A phenylalanine on a strand of this sugar transferase marks the site where a nanobody is modelled to dock, beside a helix bearing further aromatic rings. Nothing was measured in the lab: the structures are computed, and each effect is called from the predicted interface.

Target: MDPQYYEFKSLCKDNSNKMIVFNKDYLDLKKQFIQAMMNNSNIRIKNNGIKYFYNEKLNETFTYYDIKDTIKSEKRNGNIITIVYDKKYKKMPKPFATYIRYKYENDGVFLRGDEGSGLYFTYEEVFTCSYFDNFK

Starting nanobody, numbered sequentially along the chain rather than by an antibody scheme: QVQLVESGGGLVQPGGSLRLSCAASGSISSLYEMGWYRQAPGEQRESVASMDSGGITDYADSVKGRFTISRDNAKNTVALQMNSLKPEDTAVYYCHALKKRGGYYKEYWGQGTQVTVSS

Predicted complex (target, then binder):
Amino acid sequence: MDPQYYEFKSLCKDNSNKMIVFNKDYLDLKKQFIQAMMNNSNIRIKNNGIKYFYNEKLNETFTYYDIKDTIKSEKRNGNIITIVYDKKYKKMPKPFATYIRYKYENDGVFLRGDEGSGLYFTYEEVFTCSYFDNFK
Amino acid sequence: QVQLVESGGGLVQPGGSLRLSCAASGSISSLYEMGWYRQAPGEQRESVASMDSGGITDYADSVKGRFTISRDNAKNTVALQMNSLKPEDTAVYYCHALKKRGGYYKEYWGQGTQVTVSS
Repeated sequence: MDPQYYEFKSLCKDNSNKMIVFNKDYLDLKKQFIQAMMNNSNIRIKNNGIKYFYNEKLNETFTYYDIKDTIKSEKRNGNIITIVYDKKYKKMPKPFATYIRYKYENDGVFLRGDEGSGLYFTYEEVFTCSYFDNFK
Repeated sequence: QVQLVESGGGLVQPGGSLRLSCAASGSISSLYEMGWYRQAPGEQRESVASMDSGGITDYADSVKGRFTISRDNAKNTVALQMNSLKPEDTAVYYCHALKKRGGYYKEYWGQGTQVTVSS
């Protein structure tokens, strides 16, 4: 039993200090774009095929690609990988937020259970915390 | 257990097109995200394109406007239409999927399909 597997699961449950926000005005733009896409509202298409959204509160147009997550650092400690991301808006030099992603990578032989397959062996276990979806 | 099987790789001239396909089989309920990575010789594996179950896509900057990911949720297949191919797109392309496991995802990988762009 790998103690770092249980450490990884604990890291995925602890939501504290996962994201530090420097400017909240930009934090929800990507969610607003996704919601507009799902509701088929306020989305327009430029001549080059790129979709865009007008944010009335900020008086700005933006595209999905105007918010970029870039890796600030990546550190491996045994089987746990810690990745810190910066969130930047357009060409601004400073990020408006940073957040942490944890991954677990273990090369080994494992016996696992699965609802659809029953018991099986696997040679590699790769996991990533699901809270990451809330930040990207 | 989930198995991912890629197809559609091959040799193509610069400026040409290829369509990759990946089918997921096994216990495929709860598959959340499917997509493509690639790895050129001597390089690290990099994300190319992904699509979640809600249809939200994400592309690497180097392929935007040239590659299109599409997904058939009923068949749990994902395809990558690659247009305007360049020699730098030469790589082994891997299908990738995430399956939800409570507070985390298990990642699954295909064995890869070779794409070679050469005149």

That phenylalanine is the target's Phe127. The binder's CDR3 runs alongside it, pairing backbone to backbone with the target's Val126, Thr128 and Ser130.

The first mutant is Gly103Lys/Tyr104Leu/Tyr105Ile, all in CDR3. Gly103 pairs with the target's Ser130, while Tyr104 hydrogen-bonds to its Tyr5 and lies against Phe8, Lys9 and Phe127. Tyr105 pairs with the target's Thr128, covers Ser130 and hydrogen-bonds to Asp133. Predicted binding is reduced, and the model cannot place the binder reliably. Any of these neighbouring changes could have upset the pairing.

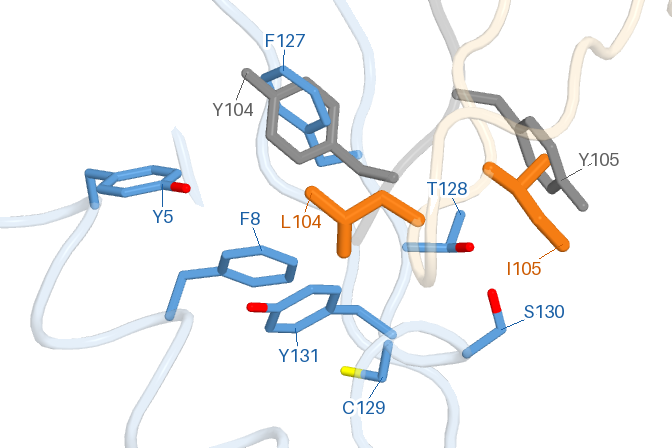
Tyr104Leu and Tyr105Ile near the target's Tyr5, Phe8, Phe127 and Thr128, with old side chains gray, new ones orange and target residues blue. These views use one predicted model apiece and draw its polar contacts as dashes; the text follows the consensus of the predictions, so the two can differ.

Gly103Asn/Tyr105Thr alters the positions paired with the target's Ser130 and Thr128. It comes out behind in the prediction, without a settled pose. Threonine is probably too short to reach the target's Asp133 as tyrosine does.

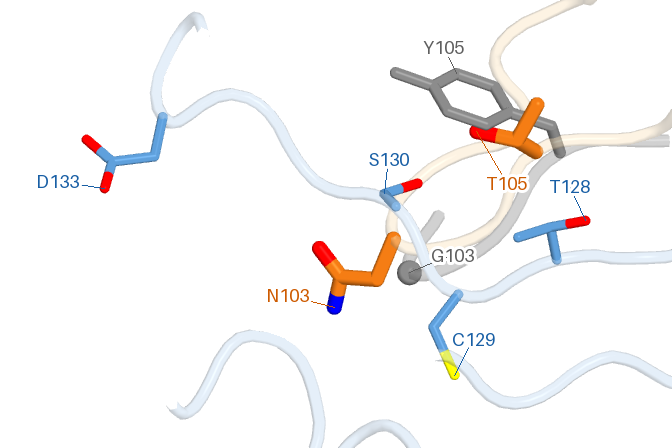
Tyr105Thr and Gly103Asn beside the target's Thr128, Ser130 and Asp133.

Ile56Phe/Tyr105His enlarges a CDR2 residue that grazes the target's Tyr64 and puts a smaller ring by its Asp133. The modelled interaction gets weaker, and the docking is uncertain. Histidine may lack tyrosine's reach, though Phe56 could also be responsible.

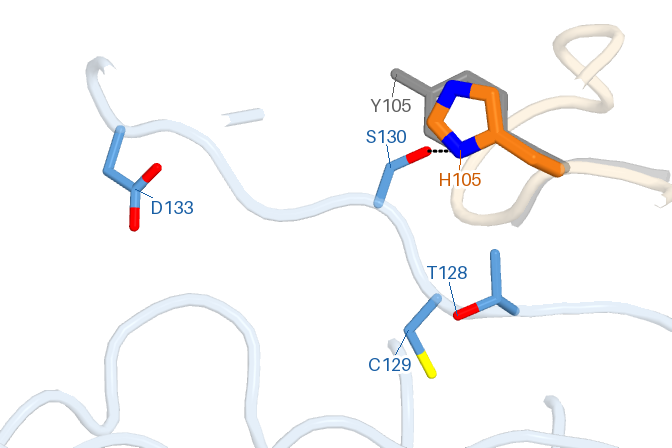
Tyr105His with the target's Thr128, Ser130 and Asp133.

Tyr32Lys/Tyr105Leu replaces the CDR1 and CDR3 tyrosines that rest on the target's Asp133. Predicted affinity decreases, with no dependable pose. A lysine might complement the aspartate, but here it apparently cannot make up for the missing rings.

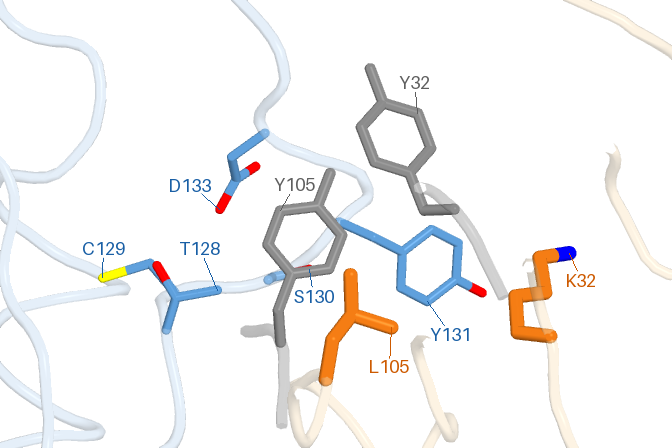
Tyr105Leu and Tyr32Lys near the target's Ser130, Tyr131 and Asp133.

Gly103Asn/Tyr104Leu changes the partner of the target's Ser130 and the ring lying against its Phe8 and Phe127. This mutant comes out ahead in the prediction and becomes the working design. Asn103 keeps the backbone bonds. Leu104 gives up the hydrogen bond but nestles among the target's Tyr5, Phe8, Cys12 and Phe127, a nonpolar pocket that plausibly suits it. Both substitutions appeared earlier alongside changes to Tyr105, which suggests that losing the tyrosine hurt those mutants.

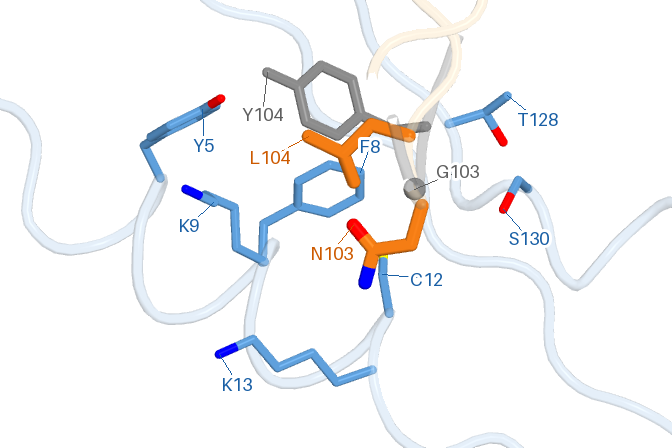
Tyr104Leu and Gly103Asn among the target's Tyr5, Phe8, Cys12 and Ser130.

Next comes Thr57Trp/Glu107His. Thr57, in CDR2, only brushes the target's Tyr64; Glu107, in CDR3, pairs with the target's Val126 and forms a salt bridge to its Arg101. Predicted affinity increases, and both substitutions are kept. Trp57 spreads over the target's Phe33, Ile34, Met37 and Tyr64. His107 loses the salt bridge but retains the pairing, contacts Phe127 and hydrogen-bonds to Thr128. Burying a large ring on hydrophobic helices is an attractive explanation, although either change could contribute.

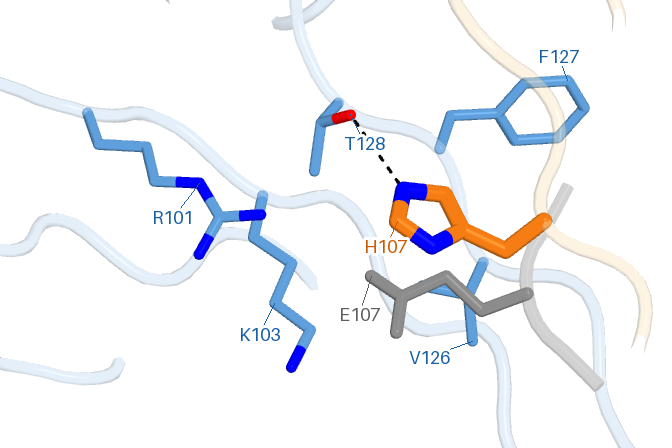
Glu107His with the target's Arg101, Lys103, Val126, Phe127 and Thr128.

Ile56Leu/Tyr105Gly reshapes a side chain now resting on the target's Ile34 and removes the ring over its Ser130 and Asp133. Predicted binding is greatly reduced, and no convincing pose emerges. Glycine is the likelier cause, since it both strips away packing and loosens a strand.

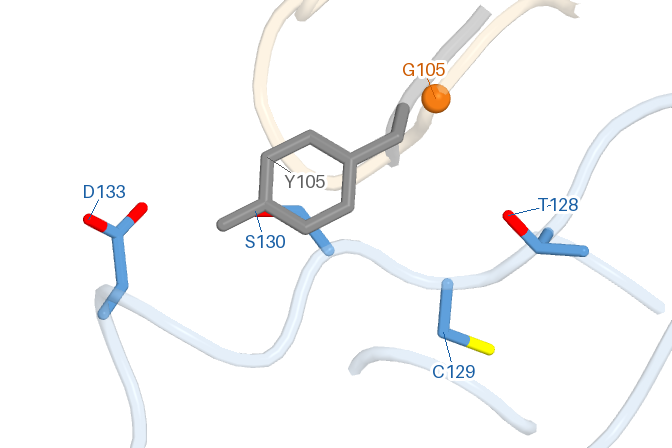
Tyr105Gly beside the target's Thr128, Ser130 and Asp133.

In Asp58Tyr/Arg101Gln/Asn103Arg, the CDR2 aspartate starts with a salt bridge to the target's Lys30 and a hydrogen bond to its Tyr64. The binder's Arg101 has no lasting contact, and Asn103 pairs with the target's Ser130. The combination is predicted to be severely damaging, leaving the pose unresolved. It removes the acid, and may also bring an arginine uncomfortably near the target's Lys13.

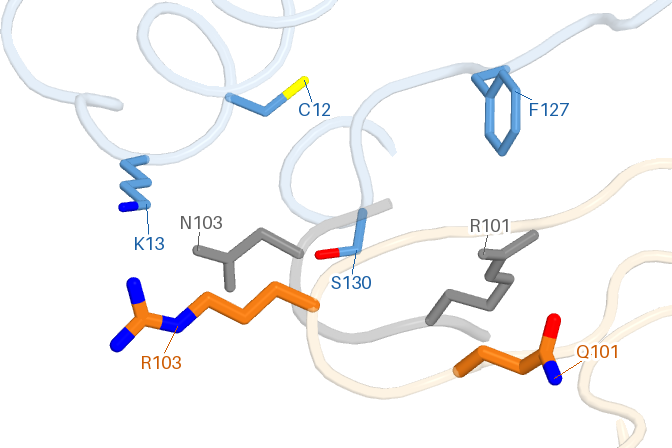
Asn103Arg and Arg101Gln, with the mutant laid onto the earlier pose, near the target's Cys12, Lys13, Phe127 and Ser130.

Asn103Leu/His107Phe puts hydrophobic side chains at the positions paired with the target's Ser130 and Val126. The modelled interaction gets much weaker. The binder docks differently, with Leu103 making no stable contact and Phe107 on the target's Ile34. Perhaps the greasier loop no longer favors the original strand pairing.

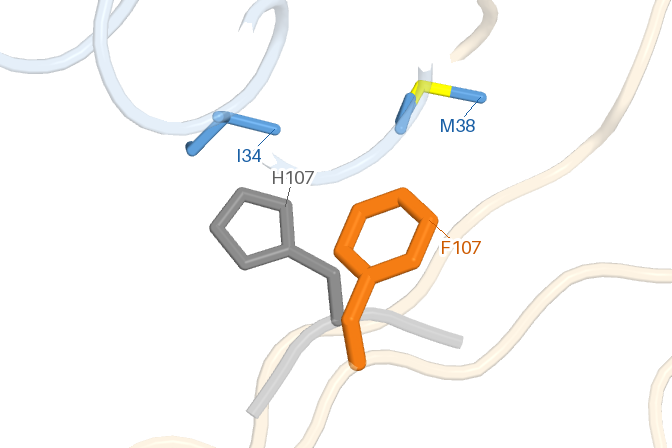
His107Phe, with the old binder laid onto the new pose, near the target's Ile34 and Met38.

Ser50Thr/Asp58Ser/Leu104Thr involves a CDR2 serine just reaching the target's Lys136, the acid bridging to its Lys30, and the leucine in the aromatic pocket. It falls far behind in the prediction and cannot be docked with confidence. A small polar threonine probably fills the pocket less well than leucine or tyrosine, and the acid is gone too.

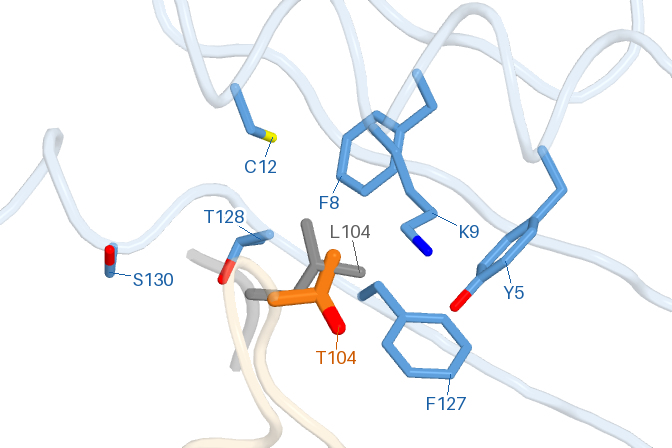
Leu104Thr, with the mutant laid onto the earlier pose, among the target's Tyr5, Phe8, Cys12 and Phe127.

Asp58Val/Tyr105Leu replaces polar partners of the target's Lys30 and Asp133. Predicted affinity decreases, and the pose shifts. Val58 merely skims the target's Tyr64. Leu105 still pairs with Thr128 and rests on Cys129 and Ser130, but both it and the binder's Tyr32 are out of touch with Asp133. Backbone pairing alone seems unable to compensate for these polar contacts.

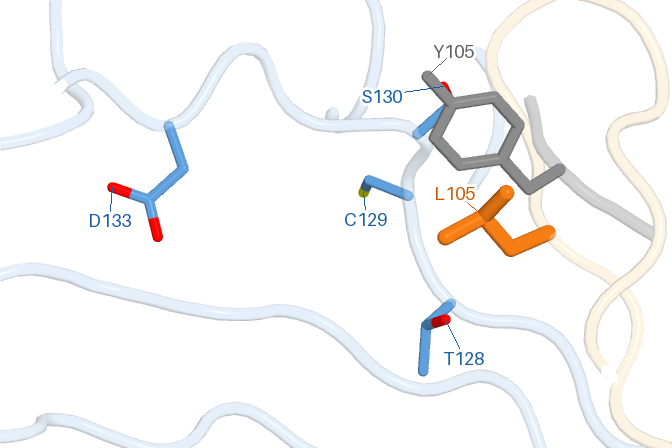
Tyr105Leu with the target's Thr128, Cys129, Ser130 and Asp133.

Lys100Asp/Asn103Gln reverses a CDR3 charge at the fringe of the target's Ser130 and lengthens the residue paired with that serine. Predicted binding drops sharply, with no trustworthy pose. The earlier contacts offer no clear explanation.

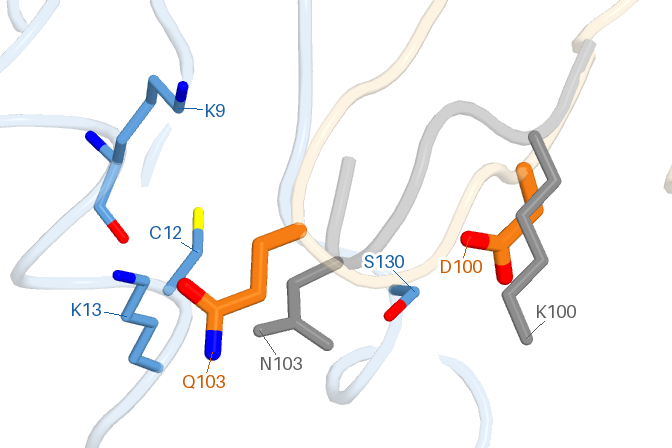
Asn103Gln and Lys100Asp, with the mutant laid onto the earlier pose, near the target's Lys9, Cys12, Lys13 and Ser130.

Tyr32Asn/Tyr59Asn removes a ring hydrogen-bonded to the target's Asp133 and a CDR2 ring lying on its Tyr64. Predicted binding is essentially unchanged, and the working design stays as it is. Asn32 loses contact and Asn59 hardly reaches the target's Tyr65, while the binder's Asp61 gains a salt bridge to the target's Lys68. These tyrosines look dispensable, unless that bridge masks their loss.

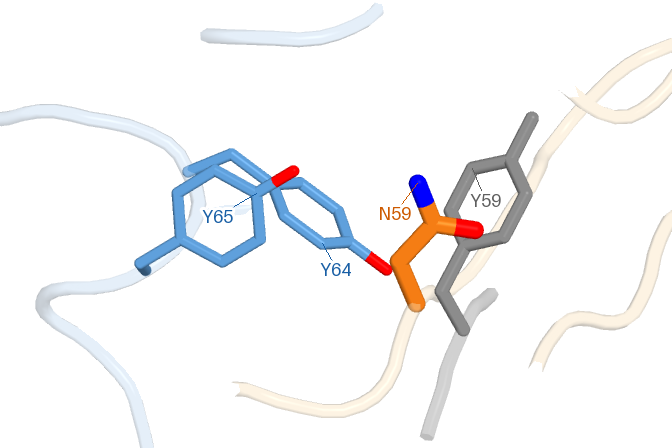
Tyr59Asn next to the target's Tyr64 and Tyr65.

Asp58Glu/Tyr59Thr/Leu98Met changes the acid facing the target's Lys30, the ring on its Tyr64, and a CDR3 leucine with no persistent contact. The set is predicted to be advantageous and is carried forward. Glu58 keeps the salt bridge, while Thr59 and Met98 only graze the target's Tyr65 and Thr128, respectively. New salt bridges join the binder's Arg45 to the target's Glu124, and the binder's Asp52 to the target's Lys136. The gain may come from this subtle reseating, with no single substitution clearly responsible.

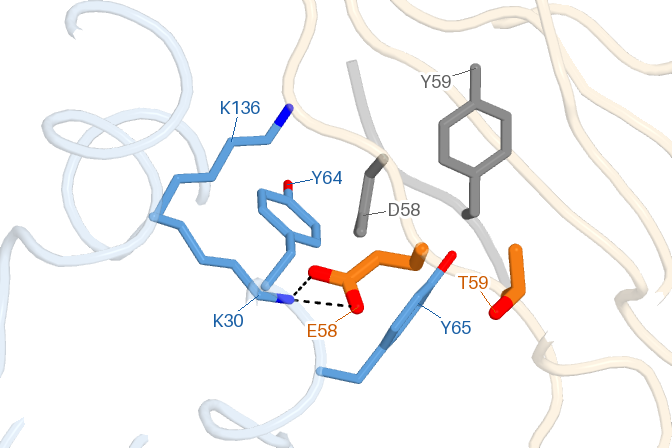
Asp58Glu and Tyr59Thr near the target's Lys30, Tyr64, Tyr65 and Lys136.

Ser27Arg/Gly55Tyr enlarges a CDR1 serine that makes no steady contact and a CDR2 glycine just touching the target's Ile34. The modelled interaction gets weaker. Arg27 finds no partner, and Tyr55 scarcely meets the target's Met38. The binder's Asp52, Ile56 and Trp57 each lose a contact, suggesting that the added bulk displaces CDR2.

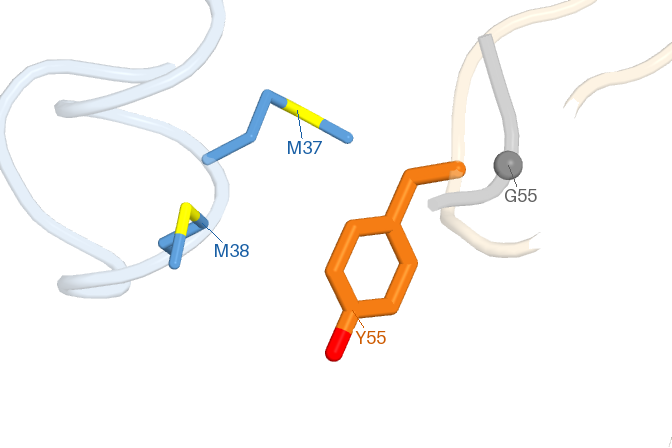
Gly55Tyr, with the old binder laid onto the new pose, near the target's Met37 and Met38.

Glu58Asn/His107Glu neutralizes the partner of the target's Lys30 and replaces the ring on its Val126, Phe127 and Thr128. It comes out behind in the prediction. Asn58 makes just a hydrogen bond to Lys30. Glu107 bridges to the target's Arg101 and Lys103 but leaves Phe127 and Thr128, and the binder's Arg45 loses its bridge. The new charge pairs apparently do not repay these losses.

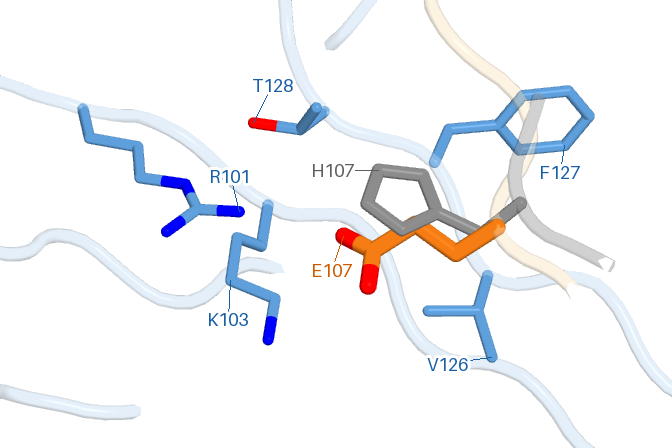
His107Glu with the target's Arg101, Lys103, Val126, Phe127 and Thr128.

The best design overall carries Thr57Trp/Asp58Glu/Tyr59Thr/Leu98Met/Gly103Asn/Tyr104Leu/Glu107His. It comes out far ahead of the start in the prediction, although its interface is only moderately certain.

Final nanobody: QVQLVESGGGLVQPGGSLRLSCAASGSISSLYEMGWYRQAPGEQRESVASMDSGGIWETADSVKGRFTISRDNAKNTVALQMNSLKPEDTAVYYCHAMKKRGNLYKHYWGQGTQVTVSS

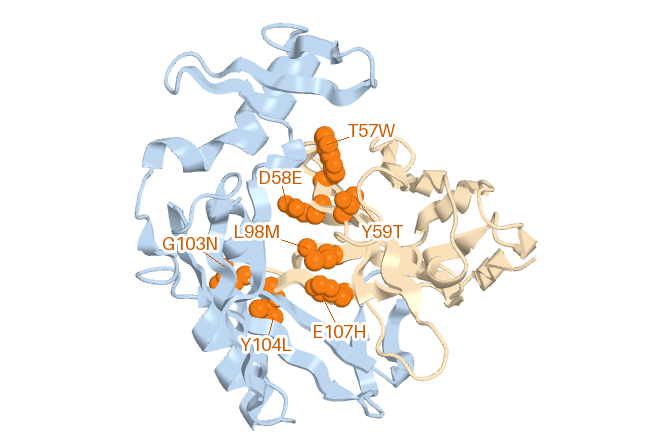
The whole final complex, with the target pale blue, the binder pale orange and side chains that differ from the start as orange spheres.

Against this target, the predictions favor a CDR3 whose positions 103, 105 and 107 pair with the target's Ser130, Thr128 and Val126. They favor a compact asparagine at 103, leucine at 104 for the pocket around the target's Phe8 and Phe127, tyrosine at 105 to reach its Asp133, and histidine at 107. In CDR2, they favor tryptophan at 57 against the target's Ile34 and Tyr64, and an acid at 58 facing its Lys30. The binder's Tyr32 and Tyr59 appear more negotiable. Since substitutions always came in groups, the cautions are inferences: avoid replacing Tyr105, neutralizing 58, making 104 small and polar, or putting larger side chains at 103 or 55.